# Interface edits in a nanobody designed against Acetobacter MinC

The target was the septum formation inhibitor MinC C-terminal domain-containing protein from Acetobacter.

Target sequence: MASGAEVSAGGSIHIYGPLRGRAIAGIGGNADARIFTRALEAELVAIDGFYATAEEMDAEHTSKPAQVALSGETLTFLPLA

Starting nanobody, numbered sequentially along the chain: QVQLQESGGGLVQPGGSLRLSCAASGSVSTFYFTGWYRQPPGKQREWVATINSGGTIRYADSVKGRFAISRDNAKNTVYLQMNDLKPEDTAVYYCNALASGSNSWGQGTQVTVSS

In silico complex, binder last:
């Protein structure tokens, strides 16, 4: 997905490649939605009203396969197996 | 780019009420999420409430039952009705909107709850 692009969904989002733009999951109130990517290079990720910008994402997860989930009020970033 | 302007803050006694307004330069009915955050003195900004494009609302546990978020699409304005205010609610309140191509914050409005 190219820089500056945006994808949104009521459920989970699966990006089969780099996520370079913005991904907004769980539109409509689905806190269990997740975002999956082969390389986390996002400008912004959001789930159900909670979001993180590129500046808030740890370098540990940058440009790596990742899963984004909402835990309480905080986005968590998990490696993909 | 969406611009946001908060208003309605002020000084109020414990148990009192205030209604905050957030006027937007864009169509609020199309925003993915619009919400309120607050920053208490000497603390980090914390989430208060969110309303999504479909009208689904969420609240932080600390304000649930006391605060009500609402949206007026005709006026492009989001409100936060704050009832039963407590000293712990003292903070600068910020409006935030996540819209297509934009993540915007207002300048904030001060709410002070003091006996």
């Amino acid at each position: 997905m190219a820089s500056g692009a945006e994808v949104s969904a009521g459920g989970s989002i699966h990006i089969y490649g780099p996520l370079r733009g913005r991904a907004i999951a769980g539109i409509g109130g689905n806190a269990d939605a997740r975002i999956f990517t082969r390389a986390l290079e996002a400008e912004l990720v959001a789930i159900d009203g909670f979001y993180a910008t590129a500046e808030e994402m740890d370098a540990e997860h940058t440009s790596k396969p990742a899963q984004v989930a909402l835990s309480g009020e905080t986005l968590t970033f998990l490696p993909l197996a | 780019q969406v611009q946001l302007q908060e208003s309605g803050g002020g000084l109020v006694q414990p148990g009192g009420s205030l209604r905050l307004s957030c006027a937007a330069s864009g169509s609020v009915s199309t925003f993915y999420f619009t919400g309120w955050y607050r920053q208490p003195p000497g603390k980090q900004r914390e989430w208060v409430a969110t309303i999504n494009s479909g009208g689904t609302i969420r609240y932080a546990d600390s304000v649930k039952g006391r605060f009500a978020i609402s949206r007026d699409n005709a006026k492009n304005t989001v409100y936060l009705q704050m009832n039963d205010l407590k000293p712990e609610d003292t903070a600068v309140y910020y409006c935030n909107a996540l819209a297509s191509g934009s993540n915007s914050w207002g300048q904030g409005t001060q709410v002070t709850v003091s006996s």

All structures were computer models, and the effects on binding were predicted from them rather than measured.

## Mutant 1

Editing binder Asn52 to Leu, in CDR2, was predicted to boost binding. Asparagine had rested against target Gly28, whereas leucine also reached target Asp48 and Gly49. Glycines leave the backbone exposed, and leucine probably covered that surface better. Binder Phe33 gained contact with target Tyr51, although binder Arg58 lost its packing against target Asp48. The edit was carried forward.

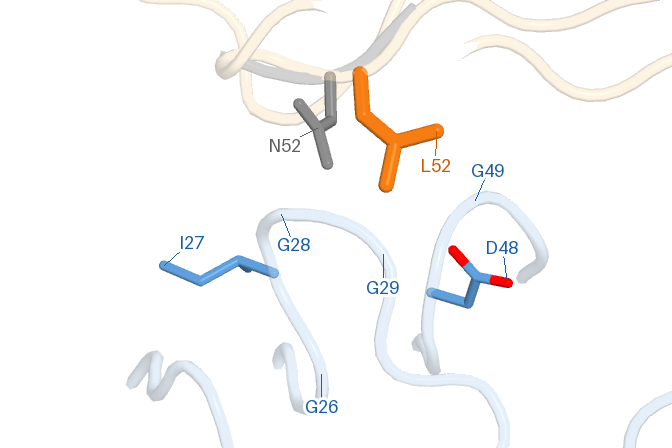
Binder Asn52 to Leu near target Gly28, Asp48 and Gly49, with the old side chain gray, the new one orange and target residues blue. Dashes in these pictures mark polar contacts in a single prediction; the text goes by what most predictions agree on, which may be fewer bonds.

## Mutant 2

The CDR2 edit Ser53 to Arg was predicted to be neutral. Serine had grazed target Gly28, and arginine only brushed target Ile27, so its length and charge apparently added little. The edit was not kept.

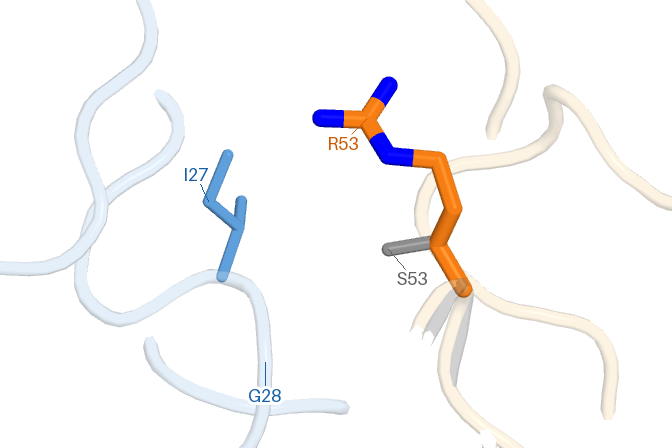
Binder Ser53 to Arg beside target Ile27 and Gly28.

## Mutant 3

Together, binder Leu52 to Asn and Ser100 to Arg were predicted to be deleterious. In CDR3, Arg100 replaced a hydrogen bond to target Glu6 with a salt bridge, but position 52 lost its contact with target Asp48 and Gly49. The lost packing may have outweighed the new charge pair, and neither edit was retained.

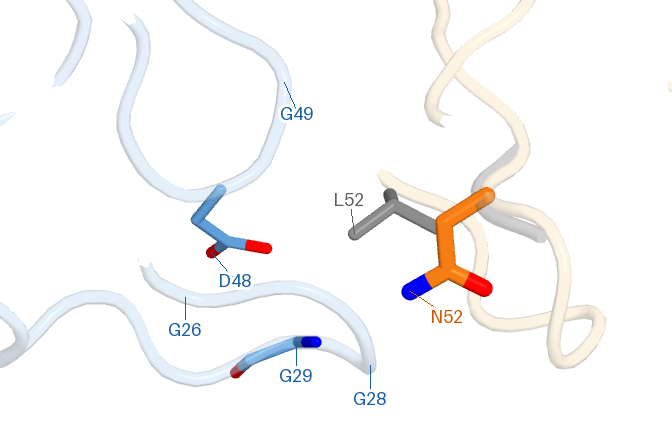
Binder Leu52 to Asn near target Gly28, Asp48 and Gly49.

## Mutant 4

Binder Leu52 to Thr with Ser100 to Pro was predicted to diminish binding. The shorter threonine only skimmed the target loops that leucine had covered, and proline gave up the hydrogen bond to target Glu6. New hydrogen bonds elsewhere, to target Arg22 and Tyr51, apparently did not compensate. Mutant 1 remained the best design so far.

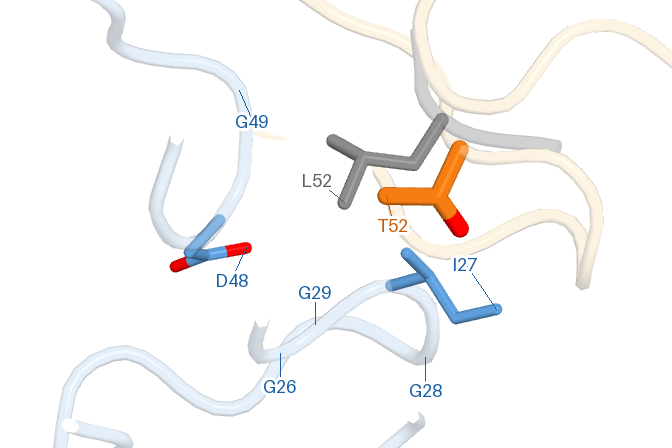
Binder Leu52 to Thr near target Ile27, Gly28, Gly29 and Asp48.

## Mutant 5

Combining Phe33 to Ile in CDR1 with Leu52 to Ile in CDR2 was predicted to be strongly deleterious. Phe33 had lain against target Asp48, Gly49 and Tyr51, but Ile33 reached only Gly49. Binder Ile52 kept only target Gly28. Both positions stayed hydrophobic, which suggested that shape and reach mattered. The pair was discarded.

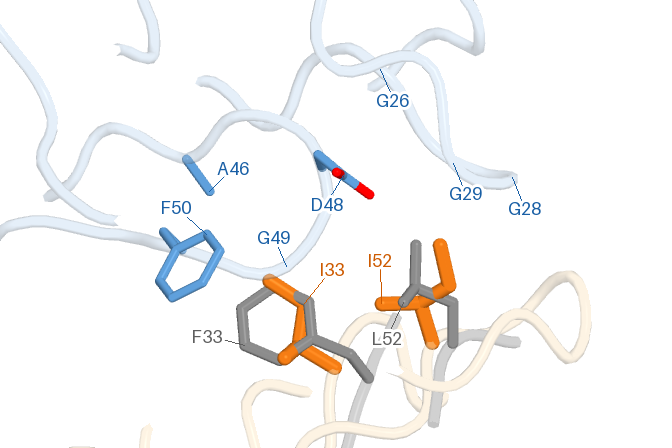
Binder Phe33 to Ile and Leu52 to Ile near target Gly28, Asp48 and Gly49.

## Mutant 6

Binder Leu52 to Val with Ser102 to Lys was predicted to diminish binding sharply, and was dropped. The mutant could not be placed reliably on the target, so its contacts offered no explanation. Ser102, in CDR3, had made no steady contact, making the shortening at position 52 a plausible but unisolated cause.

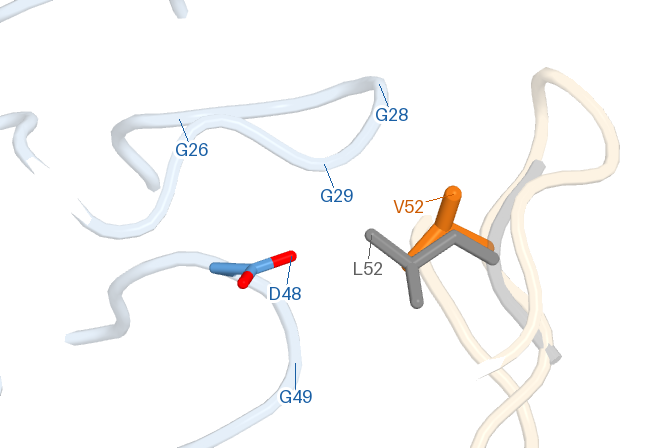
Binder Leu52 to Val with target Gly28, Asp48 and Gly49.

## Mutant 7

Binder Ser53 to Arg with Asn103 to Glu was predicted to be beneficial. In CDR3, Glu103 preserved the packing against target Leu44 and Tyr51 and added a hydrogen bond to that tyrosine, whose hydroxyl suits a carboxylate partner. Arg53 remained peripheral and had been neutral alone, so Glu103 probably supplied the gain. Both edits entered the best design so far.

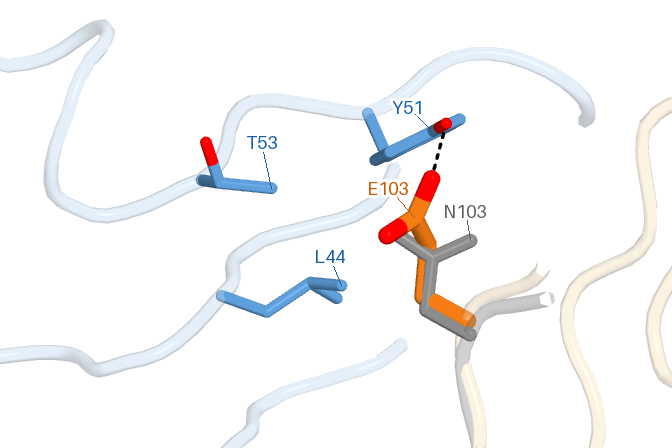
Binder Asn103 to Glu beside target Leu44 and Tyr51.

## Mutant 8

For Thr56 to His in CDR2 with Gly101 to Tyr in CDR3, the predicted effect was deleterious. Both positions kept their hydrogen bonds, to the backbone of target Gly28 and to target Glu6, respectively. The new rings added packing against target Gly28, Ala5 and Glu6, but binder Leu52 lost target Gly49, perhaps through crowding. Neither edit was kept.

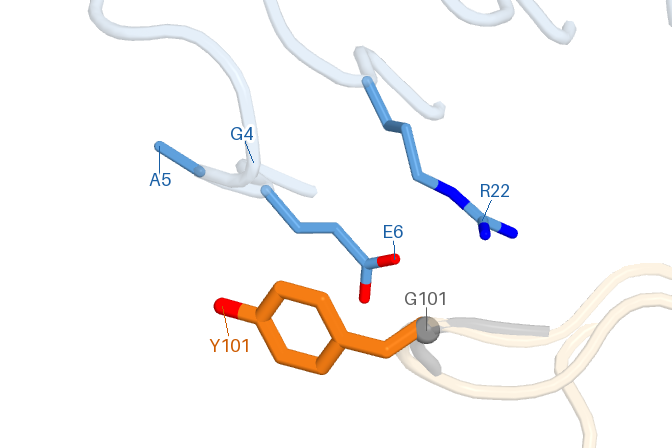
Binder Gly101 to Tyr near target Ala5, Glu6 and Arg22.

## Mutant 9

Alone, binder Thr56 to His was predicted to diminish binding greatly. Histidine retained the hydrogen bond and pressed against target Gly28 and Gly29. However, binder Leu52 lost target Gly28 and Gly49, and binder Asn96 lost its packing against target Tyr51. The ring may have displaced more useful contacts, with Tyr101 softening the cost in mutant 8. The edit was rejected.

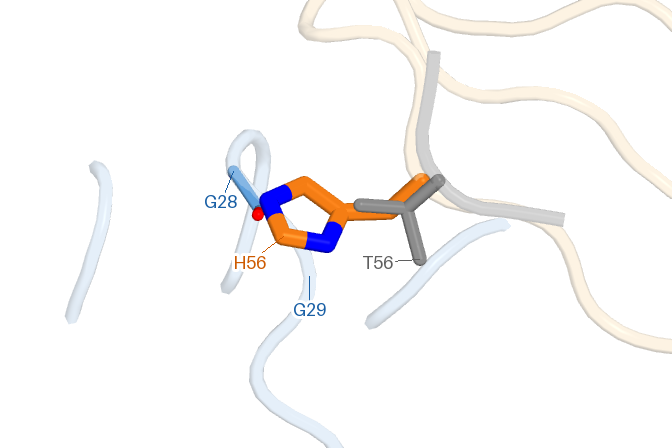
Binder Thr56 to His beside target Gly28 and Gly29.

## Mutant 10

The CDR3 edits Ser100 to Gly and Gly101 to Asn were predicted to be highly deleterious. Both original residues had hydrogen-bonded to target Glu6, Gly101 through its backbone. Moving the flexible glycine may have altered the loop, but the modelled complex was too uncertain to show this. Mutant 7 remained the best design so far.

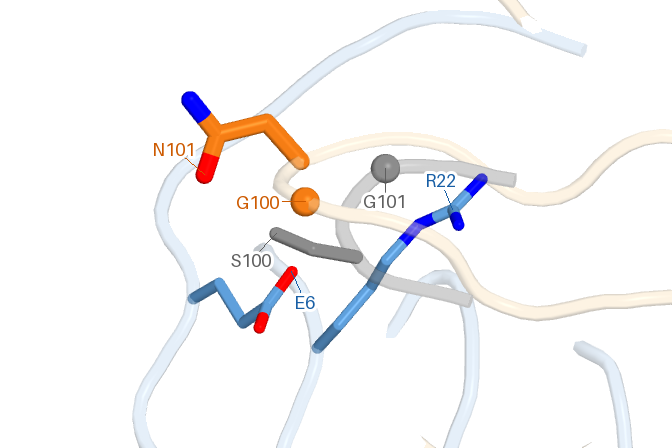
Binder Ser100 to Gly and Gly101 to Asn with target Glu6 and Arg22.

## Mutant 11

Binder Thr56 to Val with Ser100 to Pro was predicted to boost binding, and both edits were carried forward. Hydrogen bonds to target Gly28 and Glu6 gave way to glancing contacts, which did not explain the gain. Proline may have stiffened CDR3, or valine may have been easier to strip of water than threonine, but neither edit was tested alone.

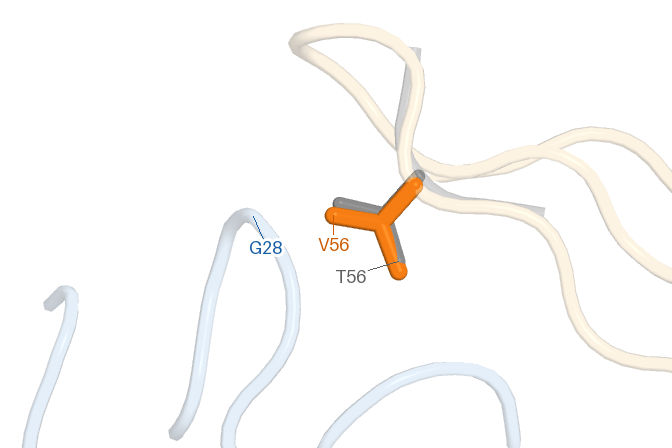
Binder Thr56 to Val beside target Gly28.

## Mutant 12

Reverting binder Arg53 to Ser and Glu103 to Asn was predicted to be deleterious. Position 53 stayed marginal, while Asn103 still lay against target Leu44 and Tyr51 but lacked the hydrogen bond to the tyrosine. This mirrored mutant 7 and supported a role for that bond. Arg53 and Glu103 were retained.

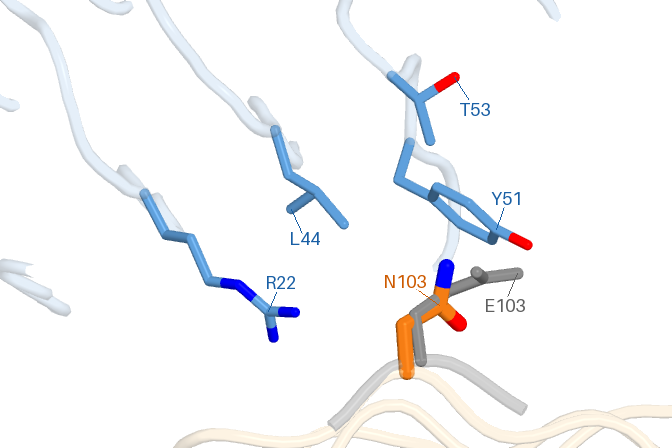
Binder Glu103 to Asn beside target Leu44 and Tyr51.

## Mutant 13

Binder Tyr32 to Leu with Gly101 to Tyr was predicted to diminish binding severely, and was set aside. Tyr32, in CDR1, had hydrogen-bonded to target Glu6 and also covered target Ser8, Ile24 and Ile27. Leucine lacks the hydroxyl and broad ring suited to this mixed polar and hydrophobic patch. No dependable binding geometry emerged, however, and the two edits' effects could not be separated.

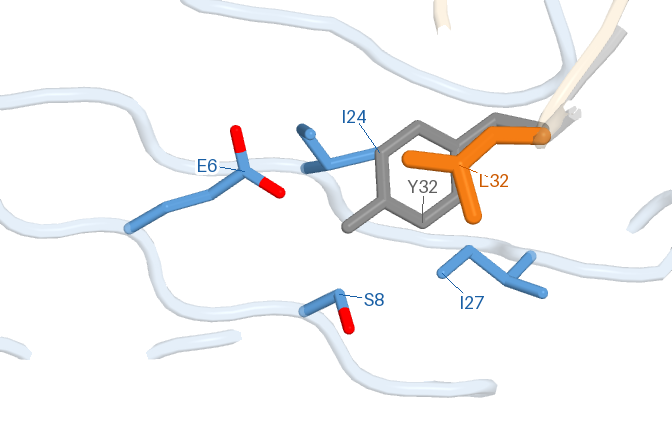
Binder Tyr32 to Leu with target Glu6, Ser8, Ile24 and Ile27.

## Mutant 14

In CDR2, Leu52 to Asn with Arg53 to Ala was predicted to be strongly deleterious. Asn52 traded leucine's packing for a hydrogen bond to the backbone of target Ile27, and Ala53 made no steady contact. Binder Phe33 gained target Ile27 but lost Phe50 and Tyr51. The polar bond seemed a poor substitute for the lost packing, and neither edit was kept.

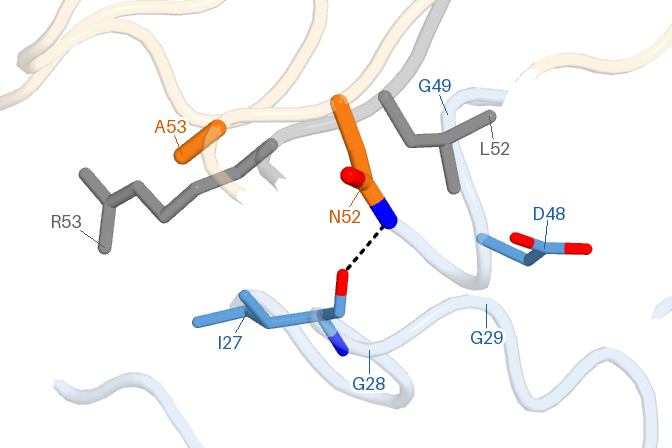
Binder Leu52 to Asn and Arg53 to Ala near target Ile27, Gly28, Asp48 and Gly49.

## Mutant 15

For binder Pro100 to Arg with Gly101 to Asn, the predicted effect was neutral. Arg100 formed a salt bridge with target Glu6, which proline had only grazed. Asn101 kept the backbone hydrogen bond to that glutamate and added one to target Arg22. Costs in desolvation or loop shape may have cancelled these gains. Mutant 11 remained the best design so far.

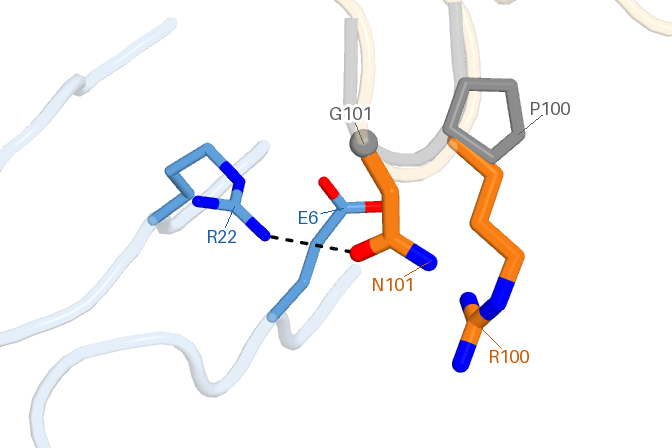
Binder Pro100 to Arg and Gly101 to Asn near target Glu6 and Arg22.

## Mutant 16

Editing binder Glu103 to Trp was predicted to diminish binding. Tryptophan still met target Leu44 and Tyr51 but lost the hydrogen bond. Binder Phe33 exchanged target Asp48, Phe50 and Tyr51 for Ala46, while binder Tyr37 reached target Tyr51, suggesting that the bulky ring rearranged the interface. The edit was not adopted.

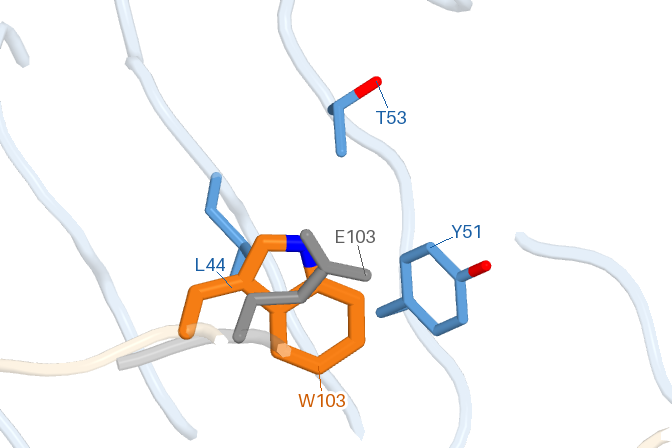
Binder Glu103 to Trp beside target Leu44 and Tyr51.

## Final design and target preferences

The best design overall was mutant 11, predicted to bind far better than the starting nanobody. It carried Asn52 to Leu, Ser53 to Arg, Thr56 to Val, Ser100 to Pro and Asn103 to Glu.

Final sequence: QVQLQESGGGLVQPGGSLRLSCAASGSVSTFYFTGWYRQPPGKQREWVATILRGGVIRYADSVKGRFAISRDNAKNTVYLQMNDLKPEDTAVYYCNALAPGSESWGQGTQVTVSS

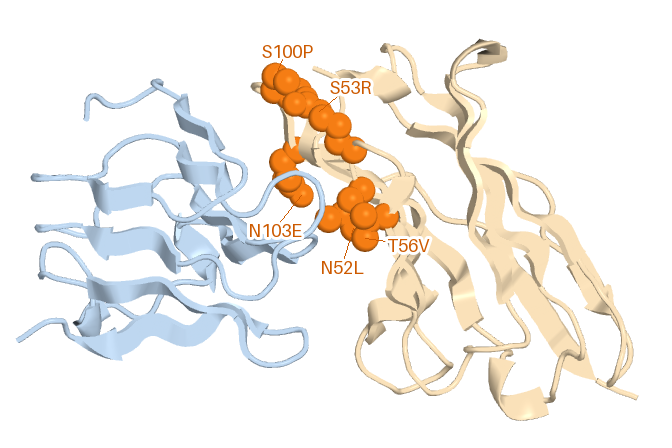
The final complex, with the target pale blue, the binder pale orange and side chains differing from the start as orange spheres.

The predictions favored leucine at binder position 52, spanning target Gly28, Asp48 and Gly49, and glutamate at position 103, lying against target Leu44 and hydrogen-bonding to target Tyr51. They also favored keeping the aromatic binder residues Tyr32 and Phe33, although these were changed only in paired edits. Binder Val56 and Pro100 were favored together, while position 53 accepted serine or arginine.

Several unedited binder residues completed the modelled interface. Trp47 lay against target Phe50 and Glu73, Arg58 formed a salt bridge with target Asp48, Leu98 met target Leu44, and Asn96 and Trp105 hydrogen-bonded to target Tyr51. The backbone of the retained binder Gly101 engaged target Glu6.

The predictions disfavored designs with polar or beta-branched residues at binder position 52, histidine at 56 or tryptophan at 103. Overall, they favored preserving close packing over the target's glycine-containing loops and hydrogen bonding to its Tyr51 above adding bulk or charge pairs.